Interviewer: The target is a bacterial SnoaL-like protein. Which part of its surface does the binder cover?

Designer: A largely hydrophobic patch spanning strands and a neighboring helix, with charged residues in and around it. The 92-residue minibinder meets it mainly through helices 1 and 4. Every outcome here is a prediction, drawn from computed models of the complex rather than from measurement.

Interviewer: The target sequence is MFHSPVVHTPQAGKAVPRGYLPAALAVIINDSFRYQRELYGENDAVPEFQVELDGIAVNGVDMIHWNAEGRITEFKVMLRPLKAVTLIHEKMAAMLQAARR

The starting binder is SKKARKRFAKLAARFLKRMAKGAKGDPSRRDLAPELSRIFRQLKRFPRTSSPSDARALYSELAKVVEKSDDPEDADQYQIILFILLRAAASQ

The two are predicted to dock like this:
Amino acid sequence: MFHSPVVHTPQAGKAVPRGYLPAALAVIINDSFRYQRELYGENDAVPEFQVELDGIAVNGVDMIHWNAEGRITEFKVMLRPLKAVTLIHEKMAAMLQAARR
Amino acid sequence: SKKARKRFAKLAARFLKRMAKGAKGDPSRRDLAPELSRIFRQLKRFPRTSSPSDARALYSELAKVVEKSDDPEDADQYQIILFILLRAAASQ
């Protein structure tokens, strides 16, 4: 269901760890966050977004698919460029480690 | 943009409405239906100019539903809906 941009293996059919999404919001949402464009299908939404973190431009898309009953069956986040992926990976790791202390 | 913000708030509301409808029709989840319906009504009233406090209030309410849910797939639904909502609220 959820596909992290920094996890190598898709997490289809697995629960999202409890602190993961709040930590992701803390890392990638700030005053510079904006949507750039959106694509919609009958059961798909693909918003593109931009945010600046630590002087690095982060560009990404969410890929959201839902079934005929309206349940979300896929939520995938893809990011570019490599510097942005690396930065977010480091920040997510630090945030989740701090939460365990 | 405000237009993208409103679209994603409406998308989140649509997903939440479907969850509330499903809970109402499923005995194992029926006790969550009133809370989901209340949150849906709050989301429908989400201001044209979103505010962080409004988003945090809705986050807090939906987090209670996530806490009560023992079904990992339902918990994922609620968390993804919340993520979409908070992103829309934070987009300025």

Each candidate is compared with the parent sequence, the best design so far. What does K3R do?

Designer: Binder K3, in helix 1, has no steady target contact. Predicted binding is about the same with arginine, which only grazes target E38, so the substitution is dropped.

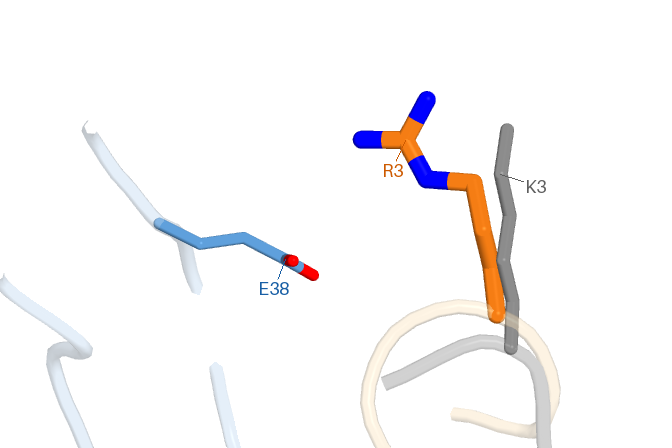
K3R near target E38, with the old side chain gray, the new one orange and target residues blue. Only one of the repeated predictions is pictured each time, with dashes for its possible hydrogen bonds; the text counts only contacts that most of the models share.

Interviewer: What about R5L with L86V?

Designer: R5, in helix 1, makes no lasting contact, while L86, in helix 4, rests against target L25. The candidate ranks level with the parent sequence, which stays. L5 is also out of contact, and V86 still meets L25.

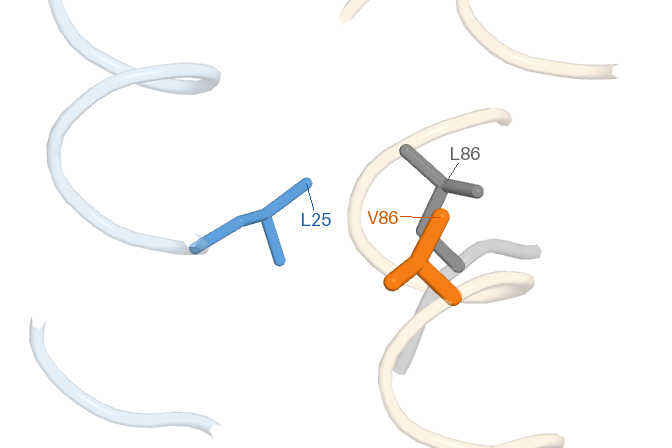
L86V beside target L25.

Interviewer: And R7V?

Designer: R7, in helix 1, forms a salt bridge with target E38 and lies against Y40. The candidate outperforms the parent sequence in silico by a wide margin and replaces it. V7 touches target Y40 and W66, and the pose shifts: binder S1 hydrogen-bonds to E38 and K3 reaches Y40. A compact hydrophobic side chain probably suits these aromatic rings better than a long charged one.

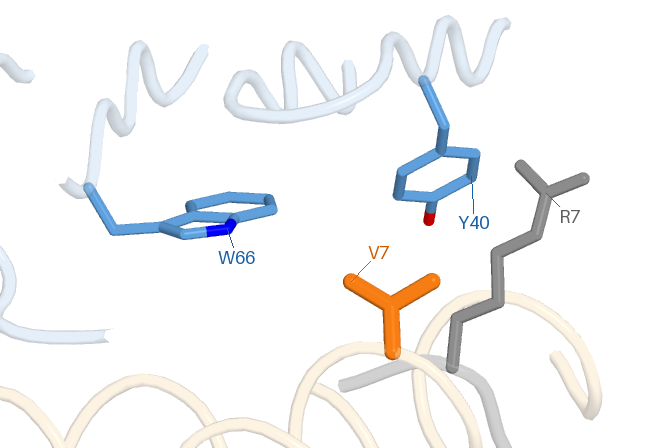
R7V with target Y40 and W66, the old binder laid onto the new pose.

Interviewer: How do R87G and A88R fare together?

Designer: Both are in helix 4. R87 contacts target I28, I29, F33 and F49 and makes a salt bridge with D62, while A88 just brushes Y35. Predicted binding is far weaker, with no reliable pose, and the pair is discarded. Glycine removes a well-connected side chain and tends to destabilize helices, but the added bulk at 88 could also be responsible.

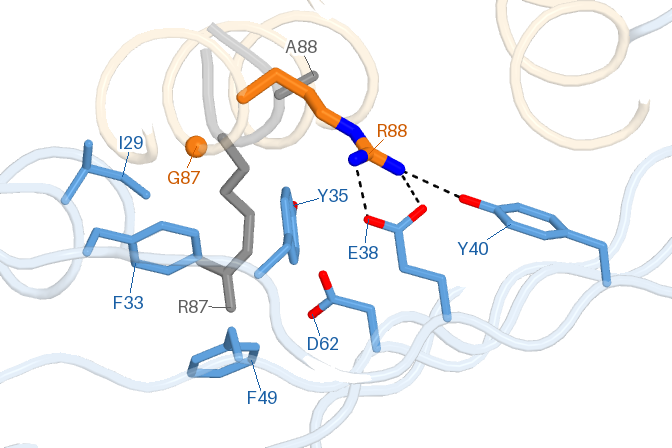
R87G and A88R among target I29, F33, Y35, E38, Y40, F49 and D62.

Interviewer: What happens with K3L and R14V?

Designer: K3 now touches target Y40. R14, further along helix 1, hydrogen-bonds to the backbone of target A68 and leans on G70. This candidate ranks lower and is dropped. L3 and V14 keep the Y40 and G70 contacts, but valine cannot make that hydrogen bond, and binder R18 loses its own to the target E69 backbone. A looser hold on this loop may explain the result.

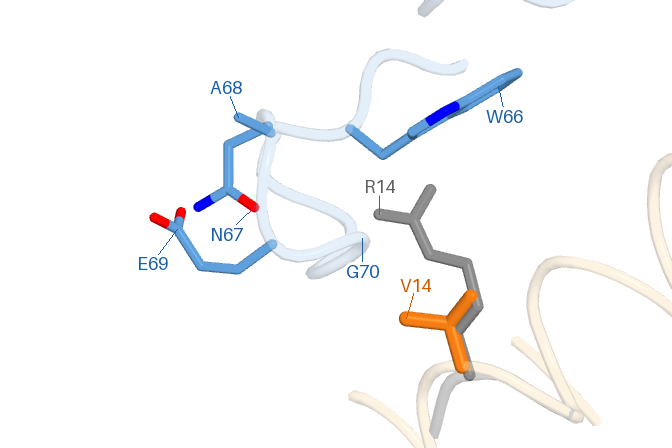
R14V beside target W66, N67, A68, E69 and G70.

Interviewer: And L11M with I84L?

Designer: L11, in helix 1, sits against target W66 and I72, and I84, in helix 4, against F75. The ranking hardly moves, so the parent sequence stays. M11 adds target G70 and L84 adds I64, but binder R14 and R18 lose their hydrogen bonds to the loop backbone. The gains and losses may cancel.

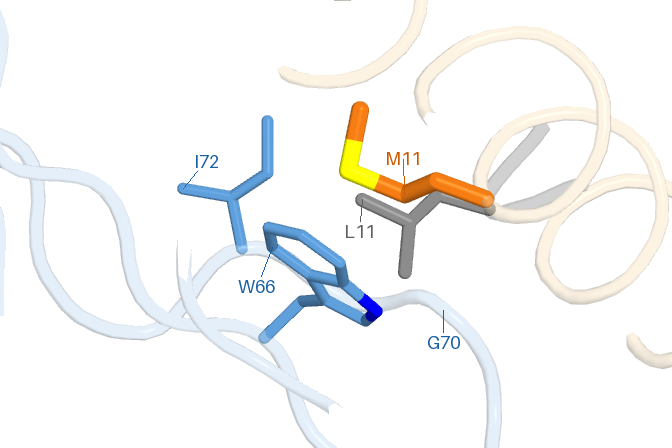
L11M with target W66, G70 and I72.

Interviewer: What does K3Q change?

Designer: It replaces the lysine lying against target Y40. The candidate performs comparably in silico and is not kept. Glutamine makes the same contact, suggesting that the positive charge matters little.

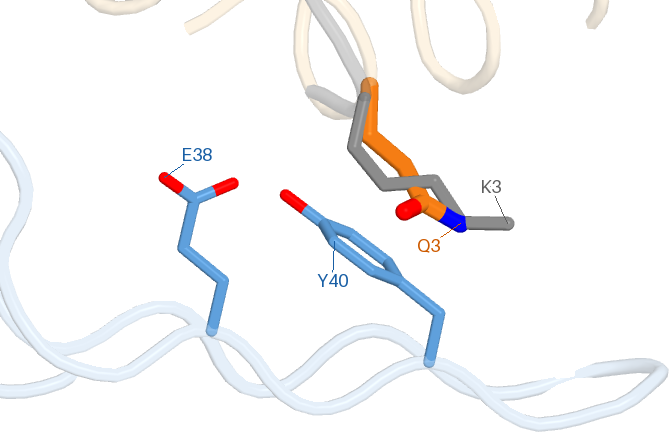
K3Q near target E38 and Y40.

Interviewer: What about V7L with Q79N?

Designer: V7 touches target Y40 and W66, and Q79, in helix 4, touches L21 and P22. The pair is expected to hurt and is left behind. L7 keeps both rings, but the shorter N79 misses P22. Binder F8 also loses target A45, and binder F83 loses A24. Either extra bulk at 7 or reduced reach at 79 could be the cause.

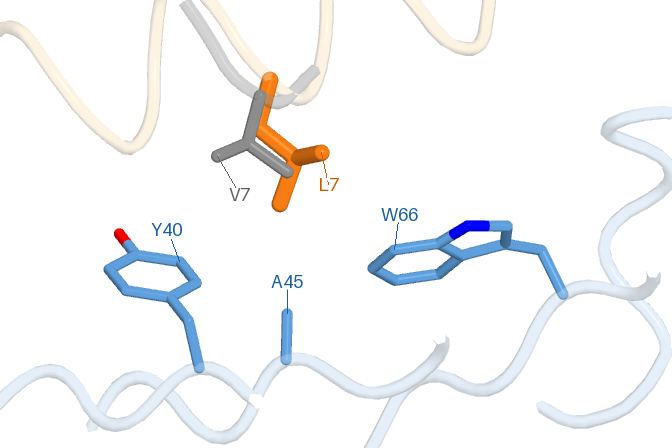
V7L with target Y40, A45 and W66.

Interviewer: And S91Y?

Designer: S91, in the binder's terminal loop, nestles against target F33 and Y35. Tyrosine underperforms in silico, so serine stays. Y91 keeps only F33, and binder A90 loses its contact with that residue. The large ring may not fit where serine does.

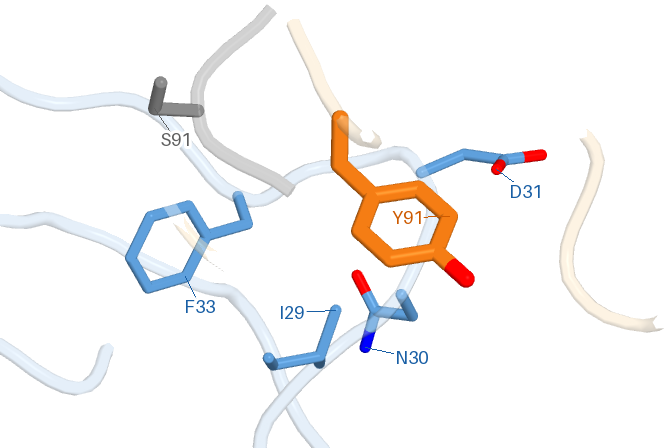
S91Y near target I29, N30, D31 and F33, the old binder laid onto the new pose.

Interviewer: How does L11K do?

Designer: L11 lies against target W66 and I72. With lysine, the candidate ranks far lower and is discarded. No dependable pose emerges, plausibly because burying a charge against these hydrophobic residues is costly.

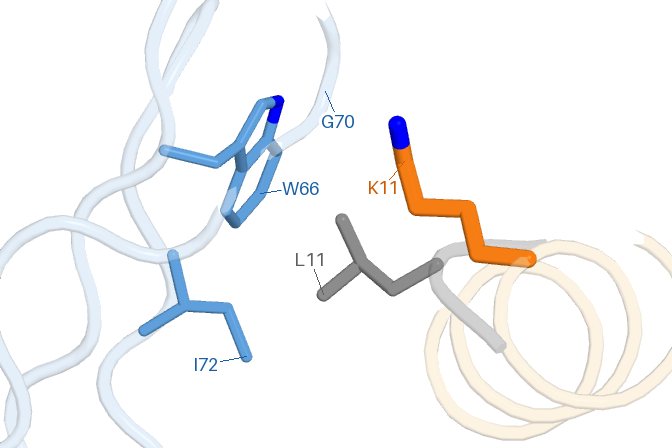
L11K with target W66, G70 and I72.

Interviewer: What about V7A?

Designer: V7 bridges target Y40 and W66. Predicted binding is much weaker with alanine, so valine remains. A7 touches Y40 but no longer W66, and is probably too small to fill the space beside the rings.

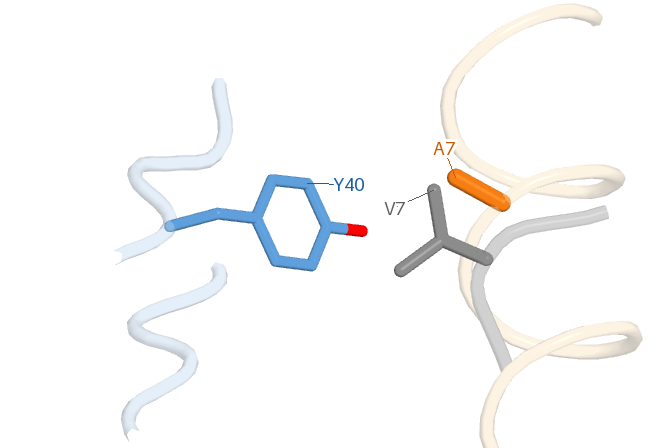
V7A beside target Y40, the old binder laid onto the new pose.

Interviewer: And R18V?

Designer: R18, in helix 1, hydrogen-bonds to the backbone of target E69 and lies against R71, despite their like charges. The substitution is expected to hurt badly and is not kept. The model gives no trustworthy pose. Valine lacks both the reach and the hydrogen-bond donors that seem to secure this loop.

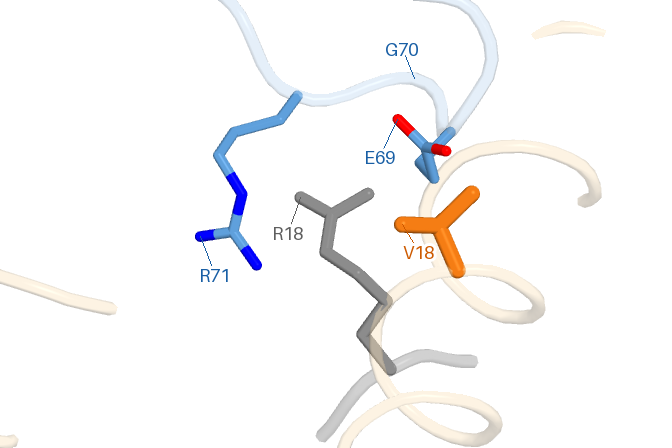
R18V with target E69, G70 and R71, the variant laid onto the earlier design's pose.

Interviewer: What comes of I84M with R87E?

Designer: I84 touches target F75, while R87 has its salt bridge to D62 and its contacts with I28, I29, F33 and F49. The candidate ranks higher and becomes the parent sequence. M84 reaches target D62, I64 and F75. E87 lies against F33 and Y35 and hydrogen-bonds to Y35, though it sits near the like-charged D62. Fuller packing and the new hydrogen bond may outweigh the lost salt bridge, but neither substitution can be credited alone.

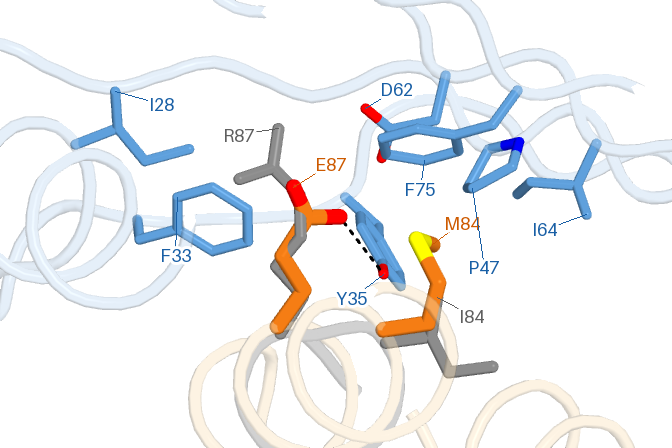
I84M and R87E among target I28, F33, Y35, P47, D62, I64 and F75.

Interviewer: And I81F?

Designer: I81, in helix 4, touches target I72. Phenylalanine underperforms in silico and is dropped. It still meets I72, so the contacts don't explain the decline.

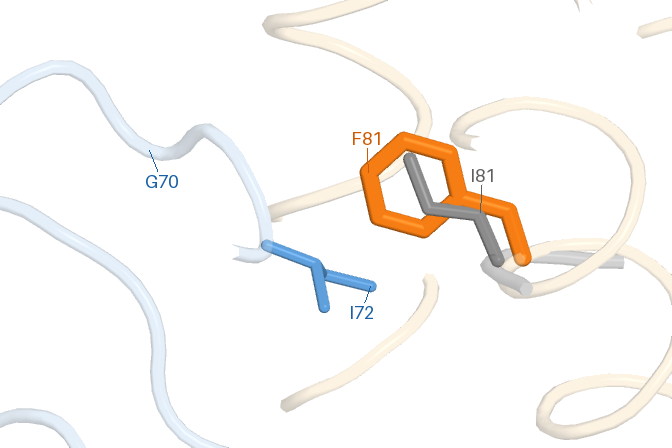
I81F near target G70 and I72.

Interviewer: What does L11V do?

Designer: In this parent sequence, L11 contacts target W66 and G70. Predicted binding is essentially unchanged, and leucine stays. V11 touches W66 and I72. Considering methionine and lysine too, hydrophobicity seems to matter more here than exact size.

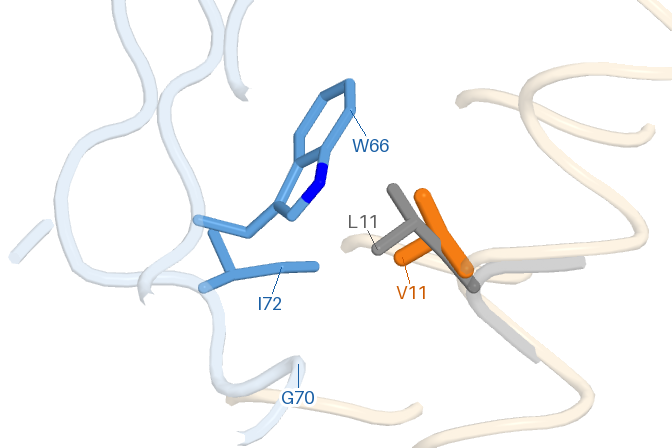
L11V with target W66, G70 and I72.

Interviewer: What about K3V?

Designer: K3 still rests against target Y40. The candidate ties with the parent sequence in silico and is not adopted. Valine keeps that contact, which apparently demands no particular chemistry.

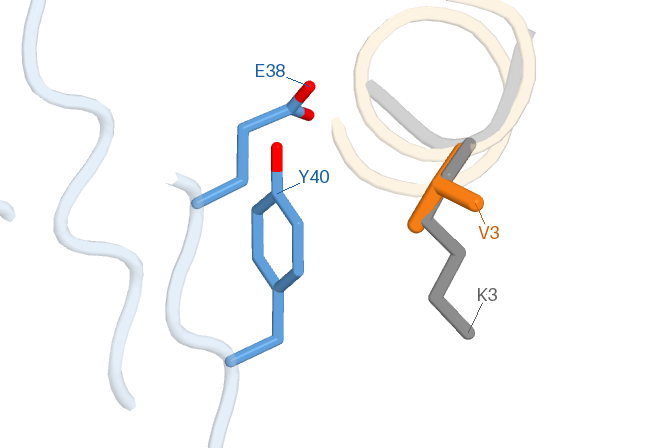
K3V near target E38 and Y40.

Interviewer: And L86V on its own?

Designer: L86 touches target L25. This time predicted binding is stronger, and the substitution is carried forward. V86 keeps L25, and binder S91 gains a hydrogen bond to the backbone of target Y35. The smaller side chain may let the end of helix 4 settle differently. It made no difference alongside R5L in the starting design, so the benefit seems to depend on the rest of the sequence.

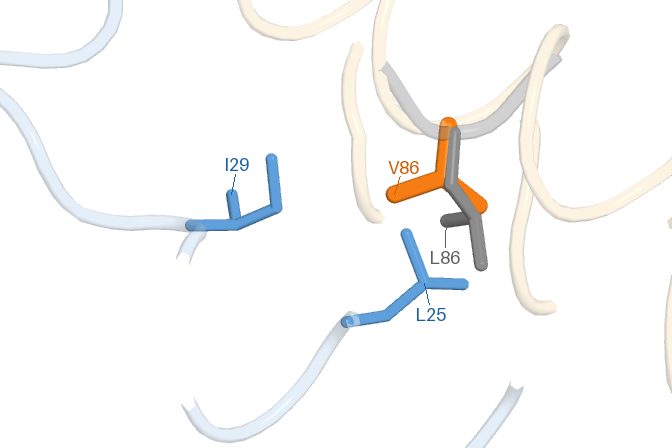
L86V with target L25 and I29.

Interviewer: How does K3R fare in this parent sequence?

Designer: K3 lies against target Y40, and with arginine the candidate ranks about the same, so lysine stays. R3 simply takes over that contact, again suggesting a tolerant position.

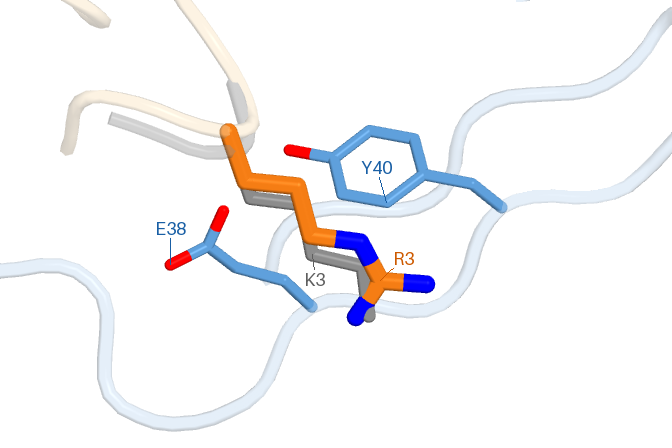
K3R near target E38 and Y40.

Interviewer: Which design is best overall?

Designer: The one carrying R7V, I84M, L86V and R87E, whose predicted binding is far stronger than the starting design's, with a confidently modeled interface.

Its sequence is SKKARKVFAKLAARFLKRMAKGAKGDPSRRDLAPELSRIFRQLKRFPRTSSPSDARALYSELAKVVEKSDDPEDADQYQIILFMLVEAAASQ

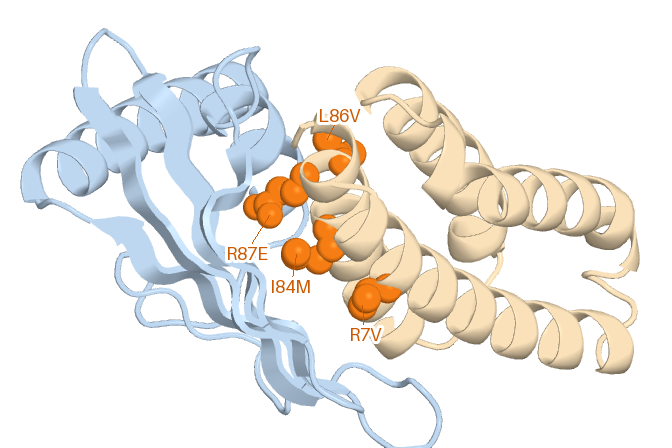
The final complex, with the target pale blue, the binder pale orange and side chains that differ from the start as orange spheres.

Interviewer: So what does this target want from a binder?

Designer: In helix 1, the predictions favor valine at 7 beside target Y40 and a hydrophobic residue at 11 against W66. They also favor keeping R14 and R18, which hydrogen-bond to the target backbone at A68 and E69. Position 3 tolerates varied side chains.

In helix 4, binder I80, F83 and M84 cover the hydrophobic surface around target F75, though 80 and 83 are never varied. The predictions favor M84 together with E87, which hydrogen-bonds to target Y35, and in that setting valine at 86 against L25. A small serine at 91 fits beside target F33 and Y35.

They disfavor arginine or alanine at 7, lysine at 11, valine at 18, and aromatic replacements at 81 and 91. The pairs R87G with A88R, K3L with R14V, and V7L with Q79N are also expected to hurt. Overall, the models favor well-fitted hydrophobic side chains, bordered by hydrogen bonds to the target backbone.